# Mutating a minibinder against the ribonuclease P protein

The target is a bacterial ribonuclease P protein component.

Target sequence: MRRQLRLRRRTDFDAVFQRGKLLSNRMLVLRSLPNQLPHNRYGFTTSKRLGNAVVRNRVRRRLREGIRSLQARPGWDVVVSARIAAAQADFHQLKTAVANLFARAGILAKDPDASGGEKLP

Starting minibinder: MEIIVVKSKDPNYVYVPVELPDPDLPEKDPNITNFLMKEVKRSELDEFIARVRAAKSQEELEDVFN

Co-folded model of the target and the binder:
Amino acid sequence: MRRQLRLRRRTDFDAVFQRGKLLSNRMLVLRSLPNQLPHNRYGFTTSKRLGNAVVRNRVRRRLREGIRSLQARPGWDVVVSARIAAAQADFHQLKTAVANLFARAGILAKDPDASGGEKLP
Amino acid sequence: MEIIVVKSKDPNYVYVPVELPDPDLPEKDPNITNFLMKEVKRSELDEFIARVRAAKSQEELEDVFN
Repeated sequence: MRRQLRLRRRTDFDAVFQRGKLLSNRMLVLRSLPNQLPHNRYGFTTSKRLGNAVVRNRVRRRLREGIRSLQARPGWDVVVSARIAAAQADFHQLKTAVANLFARAGILAKDPDASGGEKLP
Repeated sequence: MEIIVVKSKDPNYVYVPVELPDPDLPEKDPNITNFLMKEVKRSELDEFIARVRAAKSQEELEDVFN
């Protein structure tokens, strides 16, 4: 049964927040947990400390685009929280921050491109 | 709005995630959720939920989660 495409249920959040691996860097905090699904599920949180709604929406868009550009292994539930520094980062800095945490969490594909910048020009 | 309560590692607290509409969400990103999240004392949970339900805009809602 693969009807749950998003992190929405209480049990999904319970699992990630209770048993998930927690990592951070200057821009982001990441919680990750293997799931039993053939795909990844992502949750993004931002706070008003990032700035106004325009800034918060921009950070969320850039996180989505950054993740889309990475080669993540399937089967992970991932929650990403933006820290204040993320509001001031450009797209490449933010993508590098995501890649750093994905690599440390073991989410990136096994290929040697784990250095986090190979898809940049 | 659906309000769920999630266990925290600290038994005196819970997490309260609330999903946000995503104005930029294309149909191709069905596996992505934007949400507000706050760790709330159990003793204050009923008041917190009442504030969430009383919010009439996304800005008011985000203020509650401040």

All structures and outcomes here are computed predictions, not measurements.

## N to E at position 31

Problem: The reference, our best design so far, is initially the starting minibinder. Its loop residue N31 hydrogen-bonds to the backbone of target N40 and Y42. What is the predicted net effect of E here?

Solution: Essentially none, so the reference stays. E31 loses the N40 bond but keeps the backbone pairing with Y42 and rests against that residue, which may compensate.

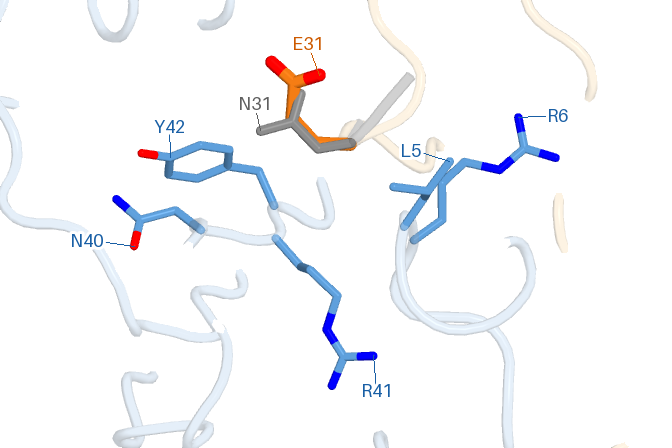
N to E at position 31 near target N40 and Y42, with the old side chain gray, the new one orange and target residues blue. Only one of the repeated predictions is pictured each time, with dashes for its possible hydrogen bonds; the discussion ignores those that don't recur across predictions.

## P to Y at position 17

Problem: Binder P17, in the second strand, rests against target F13. Does Y make the modelled binder less effective?

Solution: No, it is about equally effective, and the reference stands. Y17 reaches both target F13 and F17. Binder V5 gains a backbone hydrogen bond to target R10, but binder K7 loses one to target D14, so the changes may cancel.

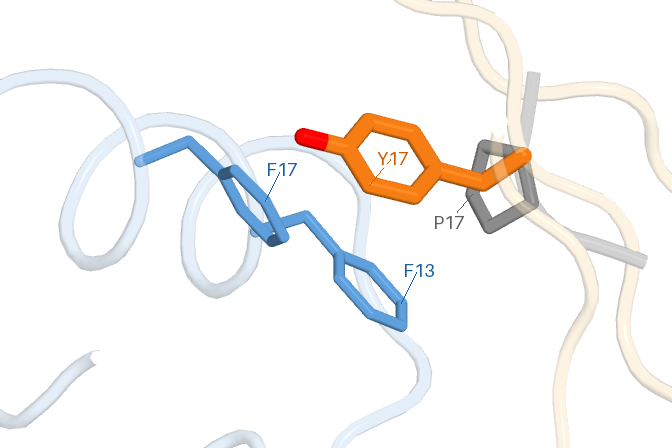
P to Y at position 17, beside target F13 and F17.

## S to A at position 8

Problem: Binder S8, in a loop, only grazes target Q18. Does A sacrifice predicted binding strength?

Solution: Yes, severely, and the mutant has no reliable docked position. So faint a contact does not explain this. Perhaps the serine hydroxyl helps shape the binder's own loop.

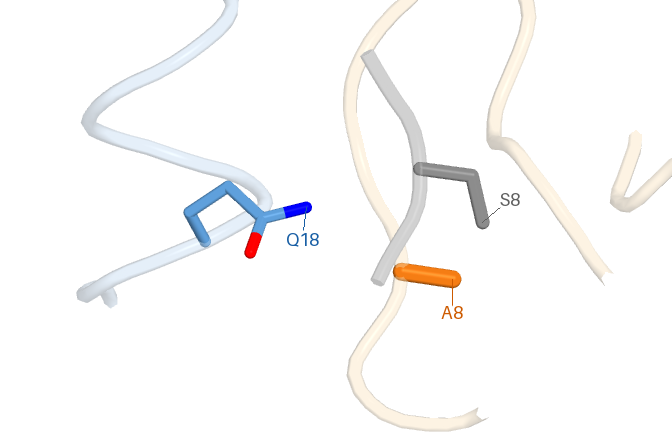
S to A at position 8, near target Q18.

## V to R at position 6

Problem: Binder V6, in the first strand, lies against target F13 and D14. Is the R mutant predicted to bind better, worse or the same?

Solution: Far worse, with no trustworthy placement. Arginine could in principle pair with D14, but a long, charged side chain probably fits poorly beside F13 and close to target R10.

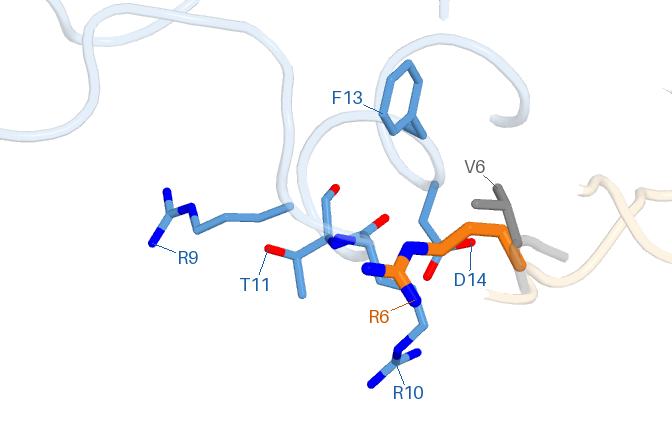
V to R at position 6, overlaid on the reference pose near target R10, F13 and D14.

## F to H at position 35

Problem: Binder F35, in the third strand, nestles among target F13, G43, F44, T45 and V79, and pairs with the F44 backbone. What is the computed net effect of H?

Solution: About none, so we keep F. H35 holds on to F13, T45 and the F44 pairing, and adds a backbone bond to target T46, while contacts elsewhere come and go. A smaller, more polar ring seems adequate.

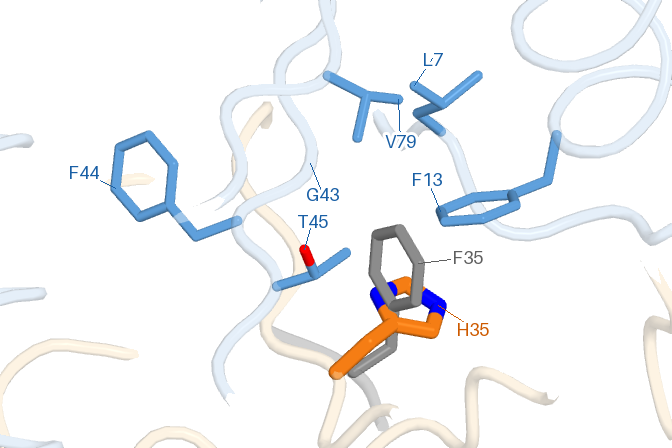
F to H at position 35, among target F13, F44, T45 and V79.

## S to A at position 8, N to Q at 34, D to G at 63

Problem: Binder S8 brushes target Q18, N34 touches target R60, and D63 forms a salt bridge with target K48. Do these mutations make the binder less effective in the prediction?

Solution: Yes, much less, and its placement is uncertain. The position 8 mutation does this alone, so we learn little about the other two.

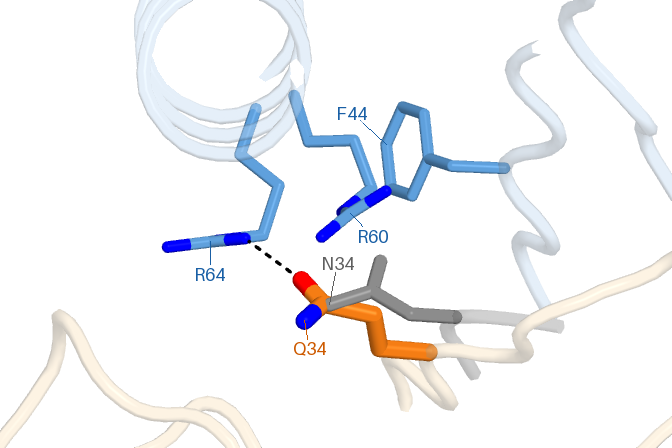
N to Q at position 34, near target F44, R60 and R64.

## Y to T at position 15, E to N at 19, N to S at 31

Problem: Binder Y15 contacts target F17, E19 forms salt bridges with target R6 and R8, and N31 bonds to target N40 and Y42. Does this trio sacrifice modelled binding strength?

Solution: Yes, plainly. T15 has no consistent target contact, N19 gives up the salt bridges for contact with R8 and a bond to its backbone, and S31 keeps only the Y42 pairing. Losing a ring and a complementary charge could both matter, but their shares are unknown.

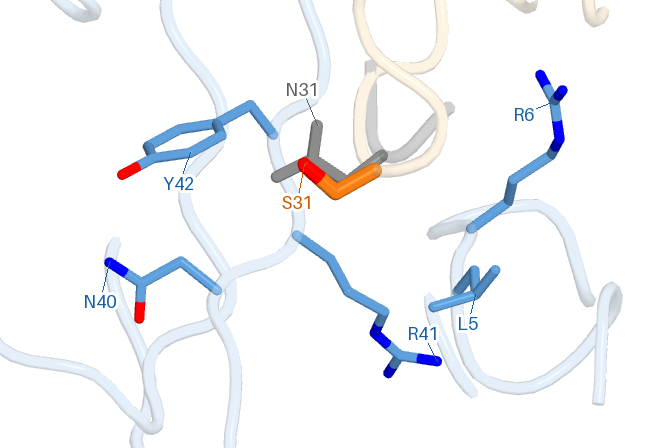
N to S at position 31, near target N40 and Y42.

## V to L at position 6, D to A at 22, E to P at 62

Problem: Binder V6 touches target F13 and D14, while D22 and E62 form salt bridges with target R64 and R56, respectively. Is this mutant's predicted binding better, worse or the same?

Solution: Far worse, with no dependable pose. It removes acids facing a basic surface and puts proline in a helix. Either could hurt, and leucine's role cannot be separated.

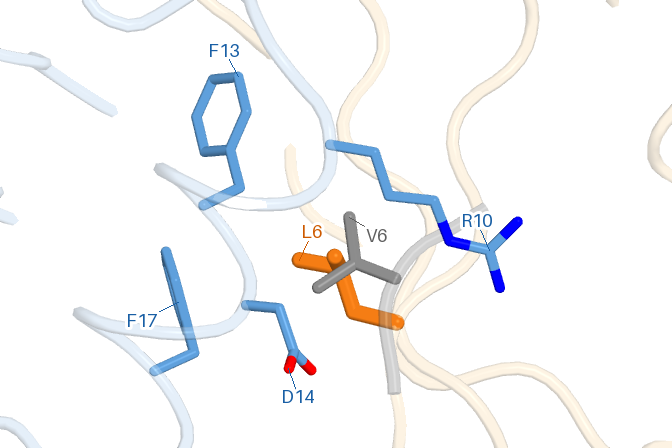
V to L at position 6, near target R10, F13, D14 and F17.

## P to R at position 17, F to M at 35, E to D at 62

Problem: Binder P17 and F35 both contact target F13, and E62 meets target K48 and R56. What net effect is expected from these mutations?

Solution: A large loss, and the docking is unreliable. Added positive charge near target arginines, the missing ring and the shorter acid are all plausible causes.

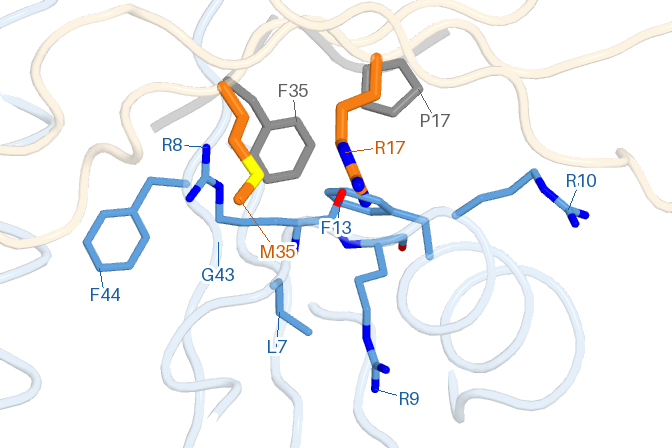
P to R at position 17 and F to M at 35, overlaid on the reference pose near target R8, R10, F13 and F44.

## N to D at position 34, M to F at 37, E to K at 39

Problem: In the binder's third strand, N34 touches target R60, M37 touches target F17, and E39 has no lasting target contact. Is this mutant predicted to be less effective?

Solution: Yes, far less, with no convincing pose. The bulkier ring might crowd the interface, and lysine may be unwelcome near such a basic protein, but no single mutation can be blamed.

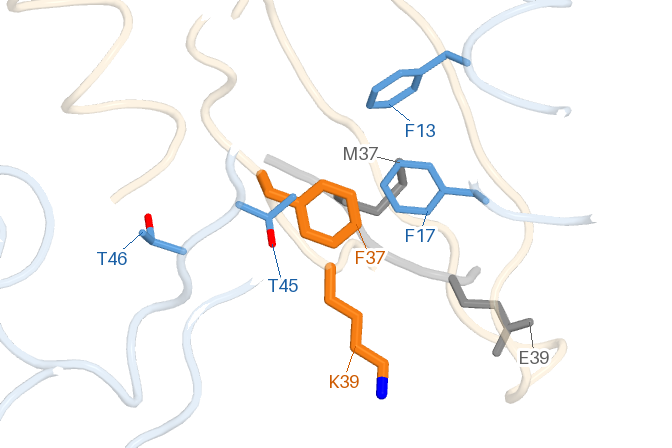
M to F at position 37 and E to K at 39, with target F13, F17, T45 and T46.

## K to Y at position 9

Problem: Binder K9, in a loop, leans on target Q18. Does Y sacrifice computed binding strength?

Solution: No, strength is roughly preserved, and the reference is unchanged. Y9 only skims target F17, Q18 and G20, suggesting a peripheral position.

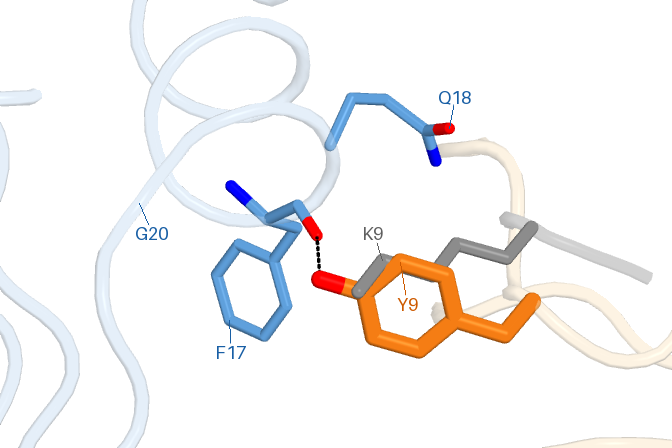
K to Y at position 9, near target F17, Q18 and G20.

## M to A at position 37

Problem: Binder M37 lies against target F17. Is the A mutant better, worse or the same in the model?

Solution: Worse. A37 still touches F17, as binder F35 now does, but binder K7 loses its backbone bonds to target D14 and Q18. Methionine's length may help seat this edge of the interface.

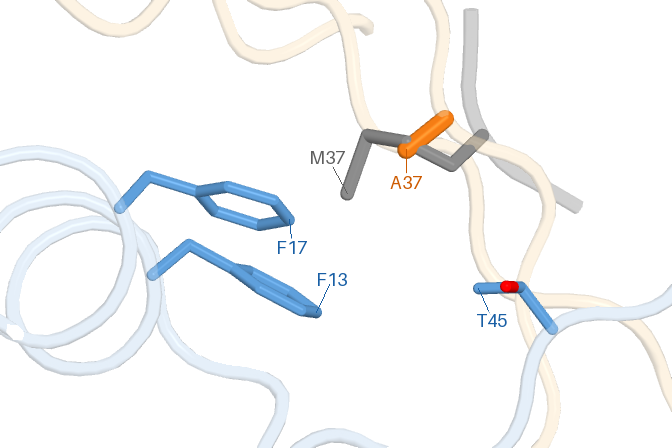
M to A at position 37, near target F13, F17 and T45.

## S to T at position 8, D to S at 24, F to W at 35

Problem: Binder S8 grazes target Q18, D24 makes no regular target contact, and F35 sits between target F13 and the strand carrying F44. What is the predicted net effect?

Solution: A large loss, with no settled placement. Tryptophan may be too big, and position 8 has already proved sensitive, but neither explanation is isolated here.

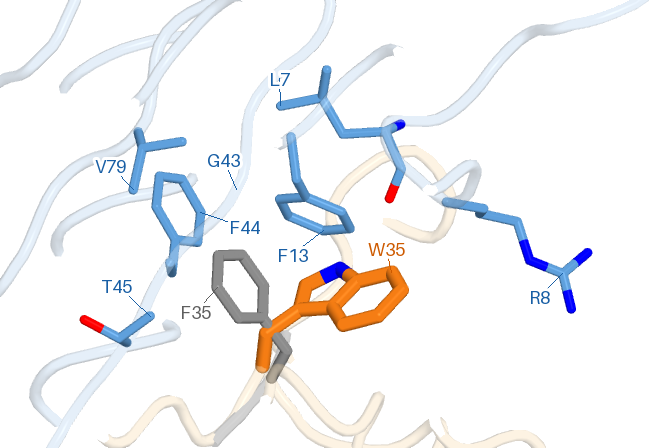
F to W at position 35, overlaid on the reference pose among target F13, F44, T45 and V79.

## D to E at position 63

Problem: Binder D63, in the second helix, forms a salt bridge with target K48. Does E make the modelled binder less effective?

Solution: Yes. E63 keeps the charge but loses steady contact with the target, despite new contacts from binder V6 and M37. The salt bridge seems to depend on side-chain length as well as charge.

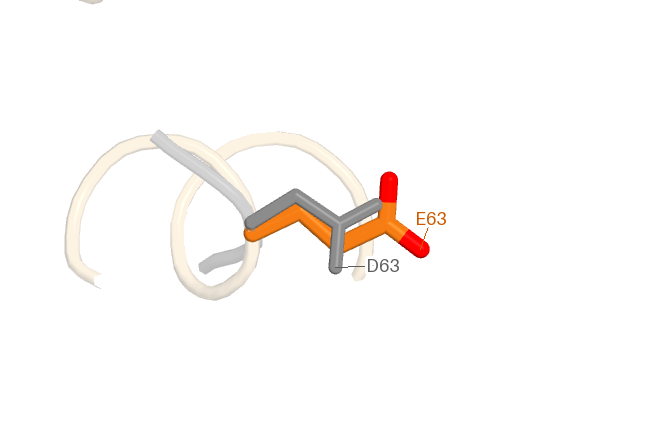
D to E at position 63, with the old binder overlaid on the new pose and no target residue close enough to draw.

## N to I at position 34

Problem: Binder N34, in the third strand, touches target R60. Does I sacrifice predicted binding strength?

Solution: No, strength improves, and this mutant becomes the reference. I34 keeps R60 and adds target F44. Isoleucine favors strands, and its nonpolar surface probably suits both the ring and the hydrocarbon stem of the arginine.

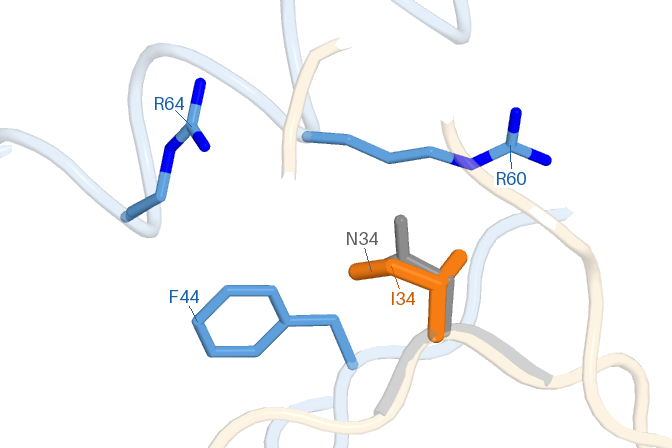
N to I at position 34, near target F44, R60 and R64.

## D to E at position 29

Problem: In the new reference, binder loop residue D29 forms salt bridges with target R64 and R68. Is the E mutant expected to bind better, worse or the same?

Solution: Far worse. E29 keeps those bridges, but the pose shifts. Binder I4 loses target F13, E19 loses its bridge to target R8, and T33 loses its bond to target L7. Accommodating the longer acid may pull the binder out of alignment.

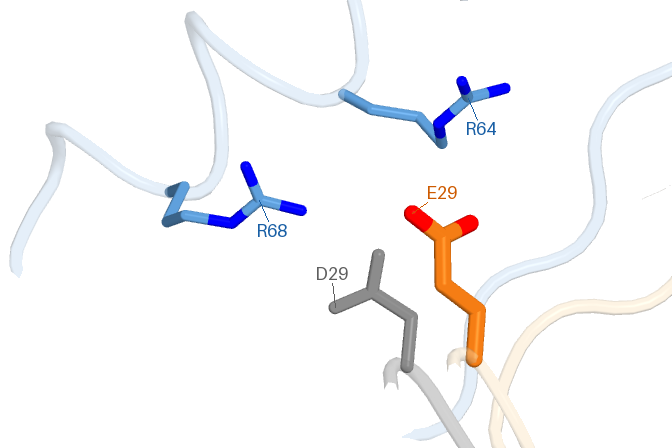
D to E at position 29, beside target R64 and R68.

## V to I at position 6, K to P at 7, E to D at 59

Problem: Binder V6 touches target F13 and D14, K7 contacts target Q18 and bonds to it through the backbone, and E59 forms salt bridges with target K48 and R56. What is the computed net effect?

Solution: A gain, and all three mutations enter the reference. I6 additionally reaches target F17, and P7 keeps the Q18 bond. D59 drops R56 but keeps the K48 bridge and adds a backbone bond there. Binder F35 and L36 also engage target T46. Fuller nonpolar packing may help, though the credit belongs to the set.

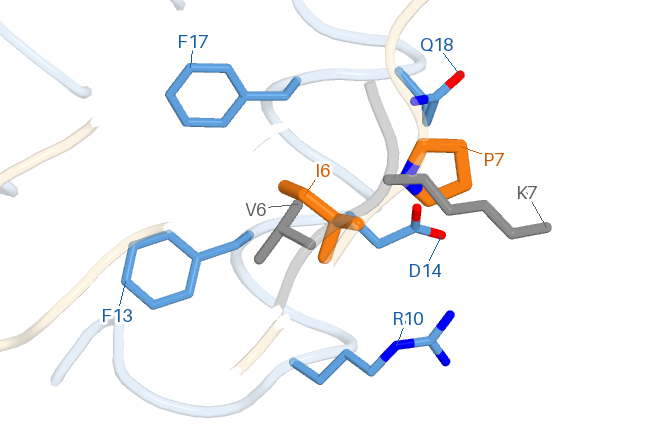
V to I at position 6 and K to P at 7, near target F13, D14, F17 and Q18.

## P to I at position 17

Problem: Binder P17 still rests against target F13. Does I make the binder less effective in the prediction?

Solution: No, far more effective, and this becomes the reference. I17 touches the same F13, while binder I6 gains target R10 and F35 gains a backbone bond to target T45. The T46 contacts disappear. These shifts alone hardly explain so large a gain. Tyrosine was neutral in an earlier reference, so isoleucine's branched, strand-friendly shape may matter more than simply removing proline.

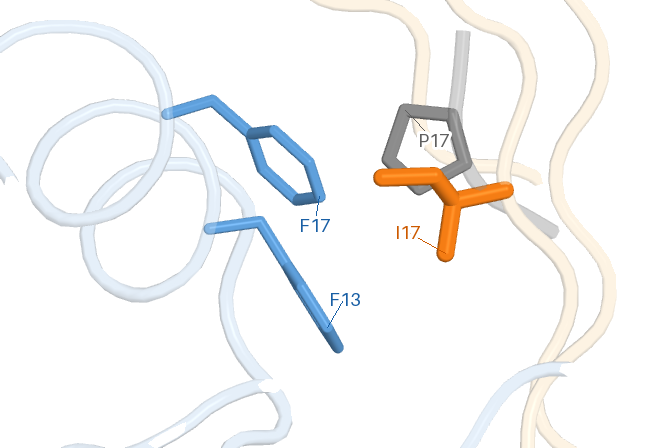
P to I at position 17, beside target F13 and F17.

## F to S at position 35

Problem: Binder F35 contacts target F13, G43, F44, T45 and V79, with backbone bonds to F44 and T45. Does S sacrifice modelled binding strength?

Solution: Yes, heavily, so F stays. S35 retains only the F44 backbone pairing, and binder I6 loses target R10. Since histidine was tolerated earlier, the likely problem is the space left without a ring.

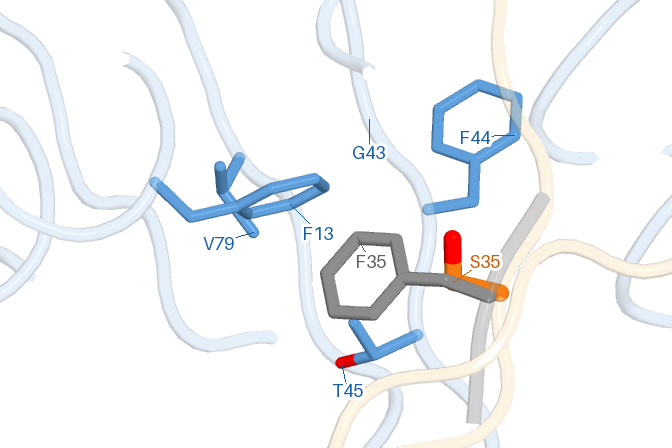
F to S at position 35, among target F13, G43, F44, T45 and V79.

## What this target wants from a binder

The best design carries I6, P7, I17, I34 and D59. It is predicted to bind far better than the starting minibinder, with a confidently modelled interface.

Final minibinder: MEIIVIPSKDPNYVYVIVELPDPDLPEKDPNITIFLMKEVKRSELDEFIARVRAAKSQDELEDVFN

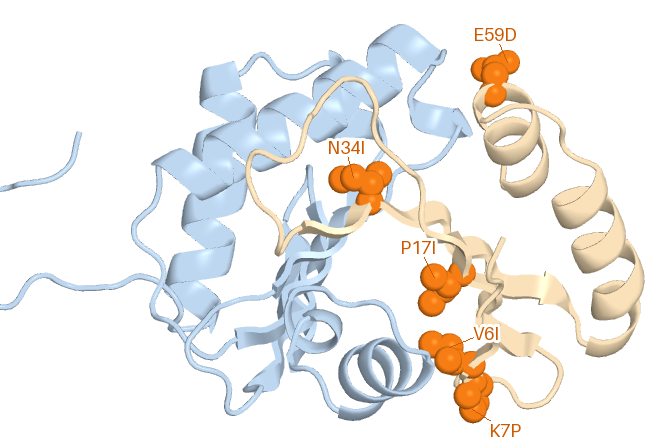
The final complex, with the target pale blue, the binder pale orange and side chains that differ from the start as orange spheres.

The predictions favor backbone pairing of binder positions 31, 33 and 35 with target Y42 and F44, backed by nonpolar side chains. That means a ring at binder position 35, isoleucine at 34 against target F44, and isoleucine at 17 against target F13. Binder I4, I6, I32 and M37 extend this packing.

Around that core, the models favor acids facing the target's basic residues: binder E19 with target R6 and R8, D29 with R68, D59 and D63 with K48, and E62 with R56 and R60.

They disfavor lengthening the binder's aspartates at 29 or 63, shrinking 35 to serine or 37 to alanine, placing arginine at 6, and replacing S8 with alanine, despite how little that serine touches the target.